Target, a chemotaxis protein from Pseudomonas: MSNATRNQMAVVLNQLDELRGSVNELFRLELAEVTELTGHQTVDDKQSIAQCFATLEASIVDMEQTLAMLAEATEQRGAV

Starting antibody Fv, each chain numbered sequentially: VH: QITLKESGPTLVKPTQTLTLTCTVSGFSVVLYKMHWIRQPPGKALEWLGVIKYFDDKKYNAAFMSRLTITKDNSKNQVVLTMNNMDPVDTATYYCARSASRVYLLDYWGQGTLVTVSS VL: DIQMTQSPSSLSASVGDRVTITCKASQDLVLYLAWYQQKPGKAPKLLIYDAFNRHTGVPDRFSGSGYGTDFTFTISSLQPEDIATYFCQQTYKIPLTFGQGTKLEIK

Structure prediction before any mutation:
């Protein structure tokens, strides 16, 4: 694996970490709005929001794992 | 089934180097962050460190000077090396994995008790 | 580092009782908190993740709630096999930190 390729993979990983941070901040904002609601459905709303953000987090994890697999395959290509 | 198993010496003399190997099956160490955690007898769990994607490593500052974590992707193994062992390092040592939810430790090994004494 | 303060440190209850354990973090965790069960001589077992999600195969009597800094773990109807130490872990930032644990005994 070339230095340029390795550096670009590291850039993508850092961007995914930044995206995770932004998704977490959106989650906090959505939870804060639900907490200000009155009524007995607040628990269900929080759980529904958390399920949506669980899906977003799972997508980020899928991208991280795919990138790790690509890096491993690229490194083994040069190991003959 | 997902399994993790720690192996290595169970008795180490003071000043010696401890080497523990975590062998996993049911998943690839390439795809997960791999952690080492210890539990001194009767005490709380202490996180030692993690090896992440691209062999990015982070260690607990309290152990940083004598701790090394490496992995061998082809053997599906993670290795803990800890220098200059002392009787206070007597503990059960666990490996664990995380991927989702940043650092959720969803599967743990059974642990191995390491006793440090003369 | 994020400090995790768990209470109570020990608890004794009867079969069928509702049991509640609390965990407080020194920083906002959003929902990134997990609860574990550890039986004597065994590795920790994940019960609850993201504050309220049950891990696969965990009975419905185990539940969690909370967000931010204050989190609660509940066993709705205590069973004899629930004798264990329970502890929280913040899953948000390294270094990972754990609650001191709550030793649960059956009367």
């Amino acid at each position: 694996m070339s230095n340029a390729t390795r550096n670009q993979m590291a850039v993508v990983l850092n961007q995914l970490d930044e995206l995770r941070g932004s998704v977490n901040e959106l989650f906090r904002l959505e939870l804060a709005e639900v907490t200000e609601l009155t009524g007995h459905q607040t628990v269900d709303d929080k759980q529904s929001i958390a399920q949506c953000f669980a899906t977003l987090e799972a997508s980020i994890v899928d991208m991280e794992q795919t990138l790790a697999m690509l890096a491993e395959a690229t490194e083994q290509r040069g190991a003959v | 089934q997902i399994t993790l198993k720690e192996s290595g010496p169970t008795l180490v003399k003071p000043t010696q180097t401890l080497t523990l190997t975590c062998t996993v099956s049911g998943f690839s160490v390439v795809l997960y962050k791999m952690h080492w955690i210890r539990q001194p007898p009767g005490k709380a769990l202490e996180w030692l460190g993690v090896i992440k994607y691209f062999d990015d490593k982070k260690y607990n500052a309290a152990f940083m000077s004598r701790l090394t974590i490496t992995k061998d992707n082809s053997k599906n193994q993670v290795v803990l090396t800890m220098n200059n062992m002392d009787p206070v390092d007597t503990a059960t040592y666990y490996c664990a994995r995380s991927a989702s939810r940043v650092y959720l430790l969803d599967y743990w090994g059974q642990g191995t008790l390491v006793t440090v004494s003369s | 580092d994020i400090q995790m303060t768990q209470s109570p440190s020990s608890l004794s209850a009867s079969v069928g009782d509702r049991v509640t354990i609390t965990c407080k973090a020194s920083q906002d965790l959003v929902l990134y908190l997990a609860w574990y069960q550890q039986k004597p001589g065994k590795a920790p077992k994940l019960l609850i993740y993201d504050a309220f999600n049950r891990h696969t195969g965990v009975p419905d009597r185990f539940s969690g709630s909370g967000y931010g800094t204050d989190f609660t773990f509940t066993i709705s109807s205590l069973q004899p096999e629930d004798i264990a130490t329970y502890f929280c872990q913040q899953t948000y930032k390294i270094p990972l930190t754990f609650g001191q644990g709550t030793k649960l005994e059956i009367k």

All structures and effects on binding described here come from computational prediction, not from experiment.

## Round 1: light-chain D28E

D28E lengthens light-chain Asp28, a CDR-L1 residue that forms a salt bridge with target Arg28. Predicted binding is unchanged, so the starting design remains the template, the best design so far. Glu28 finds no steady partner, which suggests that the salt bridge contributes little.

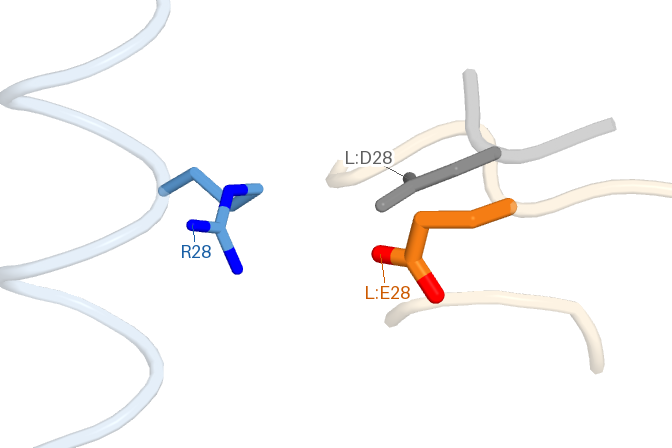
Light-chain D28E beside target Arg28, with the old side chain in gray, the new one in orange and target residues in blue. Only one of the repeated predictions is pictured each time, with dashes for its possible hydrogen bonds; some don't hold up in repeat predictions, and the text doesn't count them.

## Round 2: heavy-chain R101N

Heavy-chain Arg101 in CDR-H3 rests against target Ala54, and R101N makes it shorter and neutral. The variant scores level with the template and is not kept. Asn101 meets target Arg20 instead, apparently an even trade.

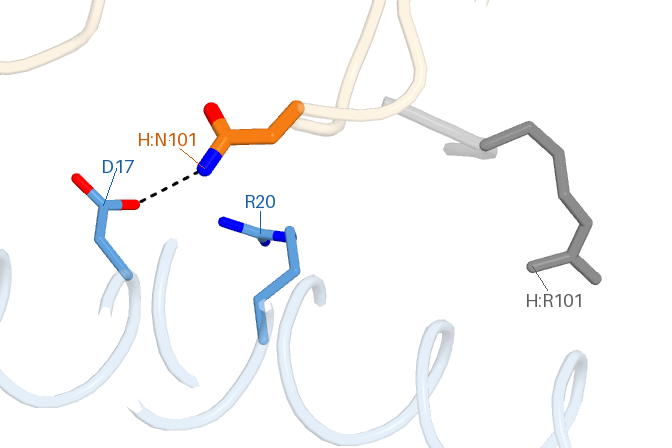
Heavy-chain R101N near target Asp17 and Arg20, with the old binder laid onto the new pose.

## Round 3: heavy-chain R101S + light-chain L31G

This pair shrinks heavy-chain Arg101, next to target Ala54, and removes the side chain of light-chain Leu31, which touches target Phe27 and Leu31. There is no predicted gain or loss, and the template stands.

Ser101 only grazes target Glu57, Gly31 keeps faint contact with the leucine's partners, and the light-chain Asp28 salt bridge disappears. New light-chain contacts may compensate: Tyr32 hydrogen-bonds to target Glu57, Asn53 bonds to the backbone of target Ala50, and Phe52 reaches target Lys46.

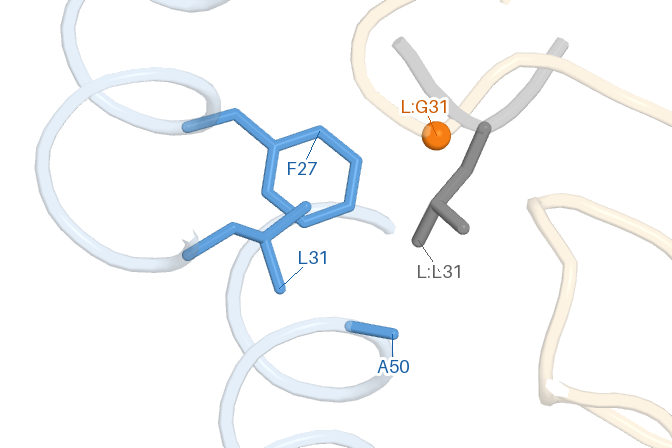
Light-chain L31G with target Phe27, Leu31 and Ala50.

## Round 4: heavy-chain A99W

A99W puts a bulky indole in place of heavy-chain Ala99, a CDR-H3 residue with no stable target contact. Predicted affinity stays about the same, and the mutation is dropped. The tryptophan merely brushes target Gln65, so it probably buries little extra surface.

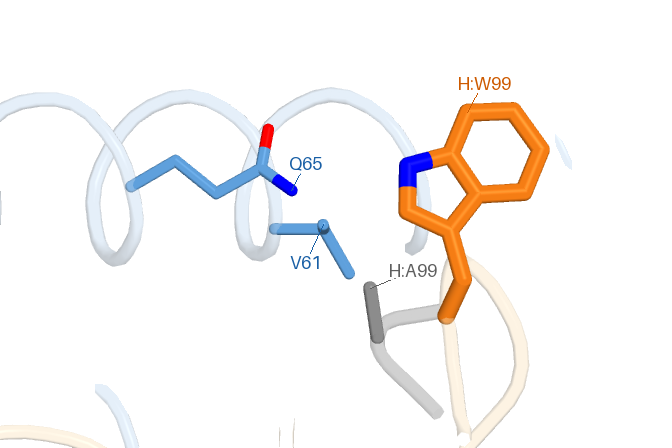
Heavy-chain A99W with target Val61 and Gln65.

## Round 5: heavy-chain S100T + light-chain F52W

S100T adds a methyl group to heavy-chain Ser100, which skims target Glu57 and Val61 from CDR-H3. F52W enlarges light-chain Phe52, which lies against target Gln47 and Ala50 from CDR-L2. The pair is predicted to bind better and becomes the template.

Thr100 keeps the same faint contacts, while Trp52 covers target Lys46 and Gln47. Light-chain Tyr67 gains target Thr35, light-chain Tyr92 gains target Asn24, and heavy-chain Phe54 loses target Leu67. A broad indole may suit the long lysine and glutamine side chains, but this round cannot credit either mutation alone.

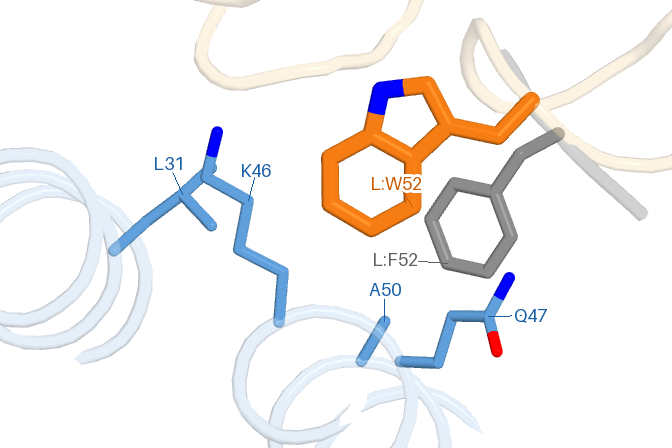
Light-chain F52W with target Leu31, Lys46, Gln47 and Ala50.

## Round 6: light-chain W52F

W52F returns light-chain Trp52, on target Lys46 and Gln47, to phenylalanine while heavy-chain Thr100 stays. The variant scores below the template, so tryptophan is retained. Phe52 touches the same residues plus target Ala50, but light-chain Tyr92 leaves target Asn24. In this template the larger ring helps, perhaps through how it seats the light chain.

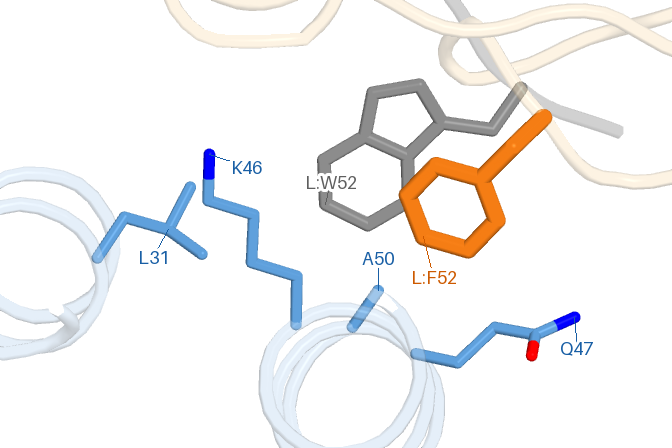
Light-chain W52F with target Leu31, Lys46, Gln47 and Ala50.

## Round 7: light-chain Y32Q

Light-chain Tyr32 in CDR-L1 hydrogen-bonds to target Asn24 and lies against both Asn24 and Phe27. With Y32Q, predicted binding is reduced, and the template is kept.

Gln32 preserves the hydrogen bond but not the packing. Light-chain Tyr92 also loses target Asn24, while heavy-chain Phe54 regains target Leu67. The hydrogen bond alone seems unable to stand in for the ring.

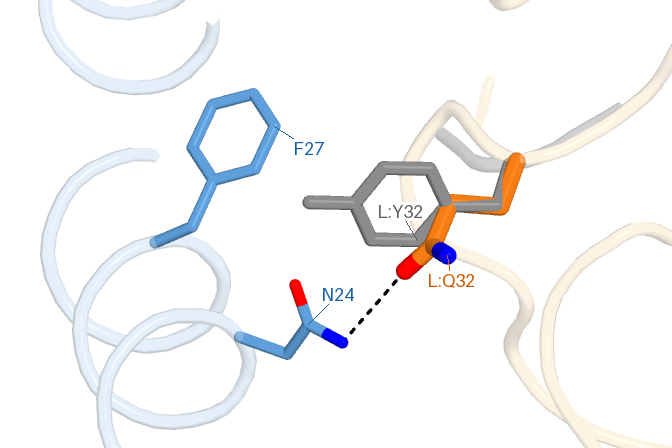
Light-chain Y32Q with target Asn24 and Phe27.

## Round 8: heavy-chain Y53F + light-chain Y32L

Y53F removes the hydroxyl of heavy-chain Tyr53, a CDR-H2 residue touching target Glu64. Y32L replaces the light-chain tyrosine at target Asn24 and Phe27. The result is a large predicted loss, and neither mutation is kept.

Leu32 gives up the tyrosine's contacts and meets target Phe53. The new heavy-chain phenylalanine touches target Glu64, Gln65 and Ala68. Among other shifts, heavy-chain Lys33 gains a salt bridge to target Glu64, and heavy-chain Asn73 loses its hydrogen bond to target Glu72. Such scattered changes suggest that the binder sits differently, though each mutation's share is unclear.

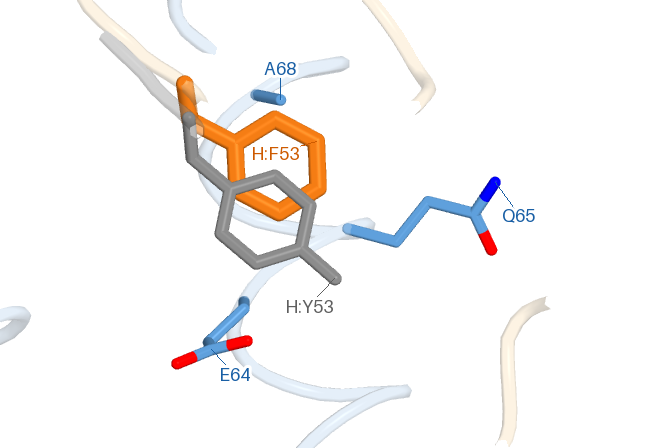
Heavy-chain Y53F with target Glu64, Gln65 and Ala68.

## Round 9: heavy-chain F54L

Heavy-chain Phe54 in CDR-H2 occupies a hydrophobic patch formed by target Met9, Leu13 and Ala71. F54L scores above the template and is carried forward. Leucine touches the same residues, so the contacts do not explain the gain. A smaller, branched side chain may simply fit more comfortably.

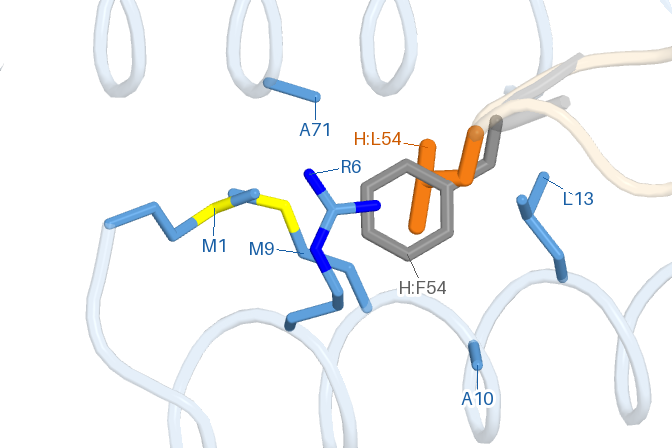
Heavy-chain F54L among target residues including Met9, Ala10, Leu13 and Ala71.

## Round 10: light-chain V30I

V30I adds a carbon to light-chain Val30, which sits against target Phe27 and Arg28 in CDR-L1's part of the interface. Predicted affinity is higher, and the variant becomes the template. Ile30 keeps those neighbours and extends to target Asn24, probably filling space that valine leaves open.

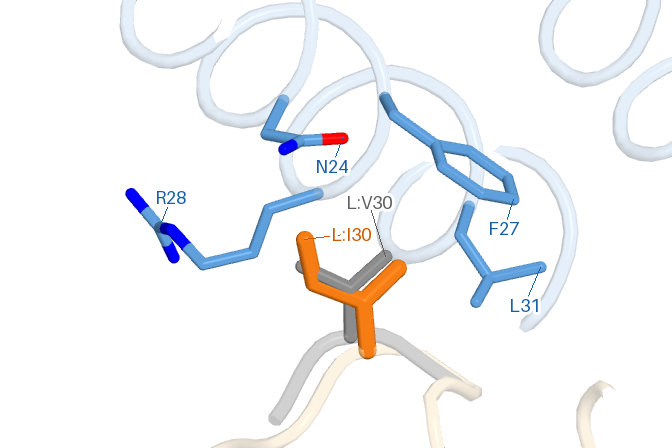
Light-chain V30I with target Asn24, Phe27, Arg28 and Leu31.

## Round 11: heavy-chain Y32I + V102Y

Y32I replaces heavy-chain Tyr32, a CDR-H1 residue in marginal contact with target Gln65. V102Y enlarges heavy-chain Val102 in CDR-H3, which leans on target Arg20 and hydrogen-bonds through its backbone to target Glu57. The pair is predicted to bind far worse and is discarded.

Ile32 has no steady contact. Tyr102 stays on Arg20 and bonds to target Asn24 and the Gly21 backbone, but the Glu57 bond is gone. Heavy-chain Tyr53 loses target Ala68 and light-chain Tyr92 loses Asn24, although heavy-chain Lys33 escapes the like charge of Arg20. The bulkier residue may displace the binder, but Y32I could also be responsible.

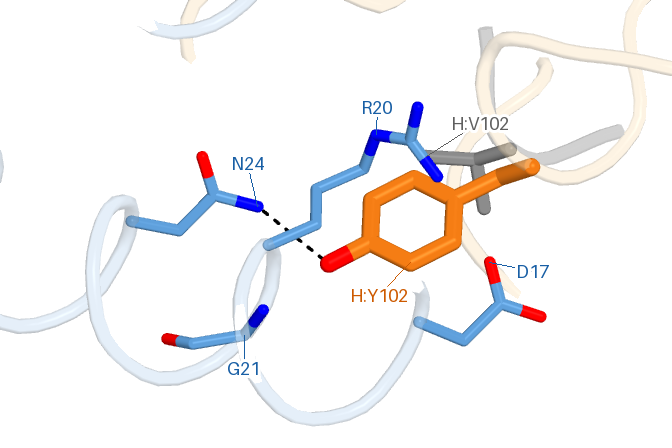
Heavy-chain V102Y with target Asp17, Arg20, Gly21 and Asn24, the old binder laid onto the new pose.

## Round 12: light-chain Y32L

Y32L, now on its own, replaces the light-chain tyrosine that bonds to target Asn24 and touches Phe27. Predicted affinity is lower, so Tyr32 stays. Leucine hardly reaches Asn24, and a new backbone hydrogen bond from light-chain Asp28 to target Arg28 does not make up for it. Together with Y32Q, this suggests that the site favors tyrosine's combination of a flat ring and a polar tip.

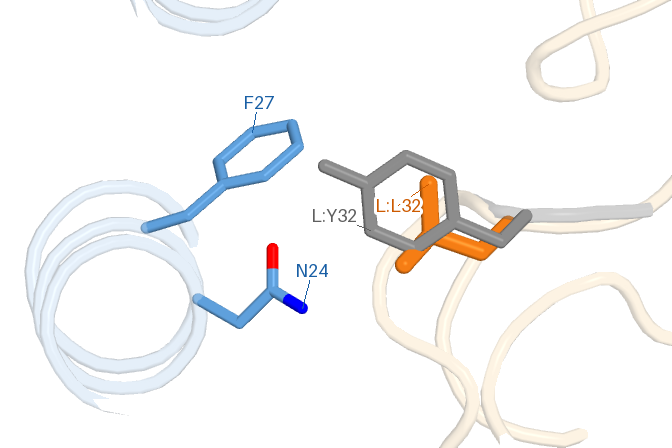
Light-chain Y32L with target Asn24 and Phe27.

## Round 13: light-chain W52F

W52F again shrinks light-chain Trp52 at target Lys46 and Gln47, now alongside heavy-chain Leu54 and light-chain Ile30. Predicted binding is essentially unchanged, and the template keeps tryptophan. Phe52 contacts target Gln47 and Ala50, while light-chain Tyr67 loses target Leu31. The contrast with round 6 suggests that tryptophan's advantage depends on the rest of the interface.

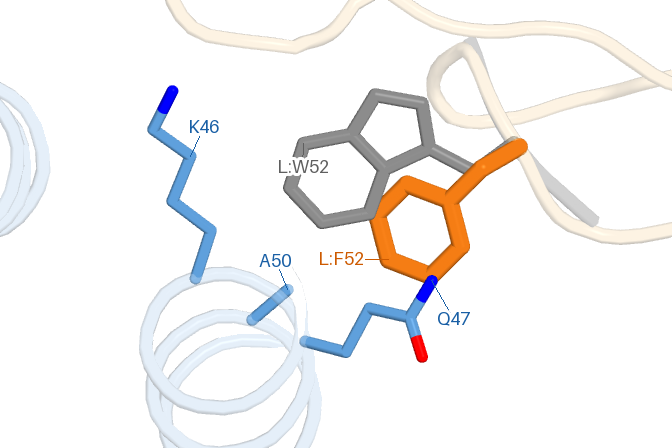
Light-chain W52F with target Lys46, Gln47 and Ala50.

## Round 14: heavy-chain L31E + light-chain Y92N

L31E puts a charge at heavy-chain Leu31 in CDR-H1, which nestles against target Gln65 and Met69 and bonds to Gln65 through its backbone. Y92N shortens light-chain Tyr92 in CDR-L3, beside target Asn24. The variant scores far below the template and is dropped.

Glu31 retains the backbone bond and the Met69 contact but no longer packs against Gln65, and Asn92 makes no lasting contact. A carboxylate beside methionine and the missing ring are both plausible costs, which this round cannot separate.

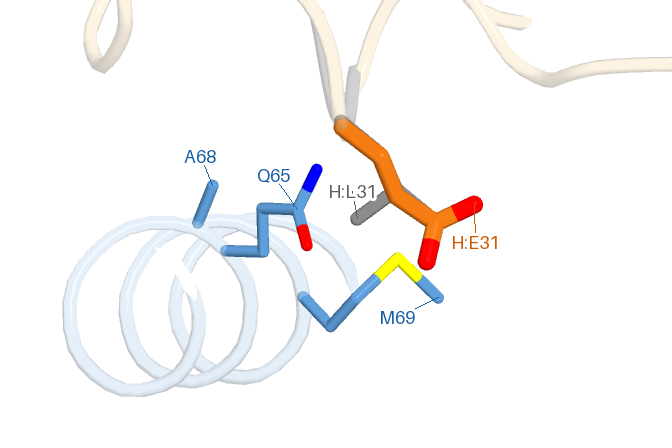
Heavy-chain L31E with target Gln65, Ala68 and Met69.

## Round 15: light-chain D28K

D28K reverses the charge of light-chain Asp28, which in this template rests against target Arg28. Predicted binding is sharply reduced, and aspartate stays.

Lys28 has no steady partner, and other contacts vanish too: heavy-chain Leu31 packing with target Gln65, light-chain Tyr67 with target Thr35, and light-chain Tyr92 with target Asn24. Since D28E loses the Arg28 contact at no cost, repulsion between positive charges is a likelier cause than the missing contact.

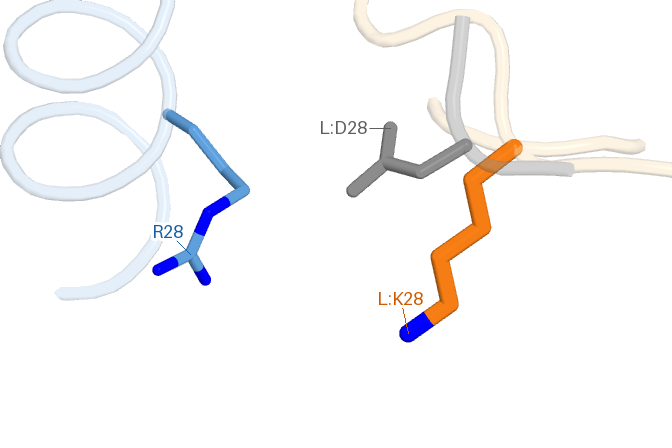
Light-chain D28K with target Arg28.

## Round 16: heavy-chain V30R

V30R places a long, charged side chain at heavy-chain Val30, a CDR-H1 residue touching target Ala68 and Glu72. It brings a predicted loss and is not kept.

Arg30 stays on Glu72 and forms a salt bridge with target Glu75, but leaves Ala68. In the heavy chain, Leu31 shifts its packing from target Gln65 to Ala68, Tyr53 loses Ala68, and Asn73 loses its hydrogen bond to Glu72. The salt bridge apparently does not repay this disturbance.

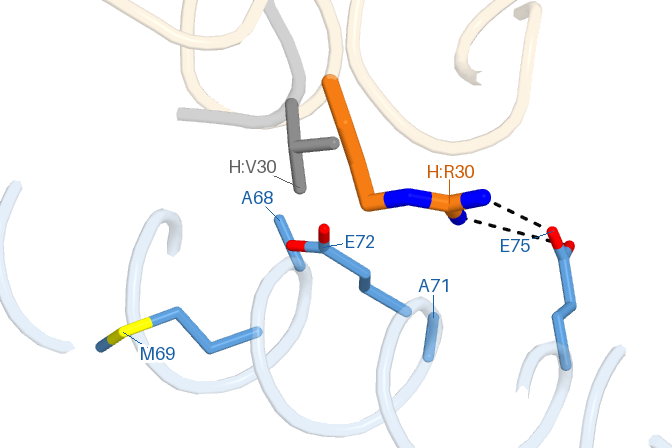
Heavy-chain V30R with target Ala68, Met69, Ala71, Glu72 and Glu75.

## The best design and what the target favors

The best design carries heavy-chain F54L + S100T and light-chain V30I + F52W. It is predicted to bind far better than the start, and its interface is modelled with confidence.

Its sequence: VH: QITLKESGPTLVKPTQTLTLTCTVSGFSVVLYKMHWIRQPPGKALEWLGVIKYLDDKKYNAAFMSRLTITKDNSKNQVVLTMNNMDPVDTATYYCARSATRVYLLDYWGQGTLVTVSS VL: DIQMTQSPSSLSASVGDRVTITCKASQDLILYLAWYQQKPGKAPKLLIYDAWNRHTGVPDRFSGSGYGTDFTFTISSLQPEDIATYFCQQTYKIPLTFGQGTKLEIK

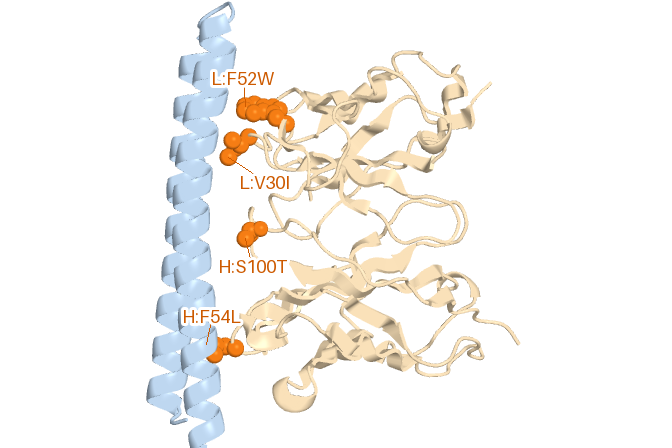
The whole final complex, with the target in pale blue, the binder in pale orange and side chains that differ from the start as orange spheres.

On the light chain, the predictions favor close packing around target Asn24, Phe27 and Arg28, with isoleucine at 30 and a hydrogen-bonding tyrosine at 32, probably supported by Tyr92. At 52, tryptophan against target Lys46 and Gln47 matches or beats phenylalanine. Position 28 accepts either acidic residue.

On the heavy chain, they favor leucine over phenylalanine at 54, which ends up against target Met9, Ala10 and Leu13, and compact valine at 30, against target Ala68 and Glu72. Leu31, Tyr53 and Val102 look worth keeping, although each is changed only in a pair, and framework Asn73 supplies a hydrogen bond to target Glu72. Positions 99 and 101 tolerate the substitutions tried.

The predictions disfavor a positive charge at light-chain 28, loss of the ring at light-chain 32, and arginine at heavy-chain 30. Overall, they favor modest changes in hydrophobic shape over new hydrogen bonds or salt bridges that come at the expense of existing packing.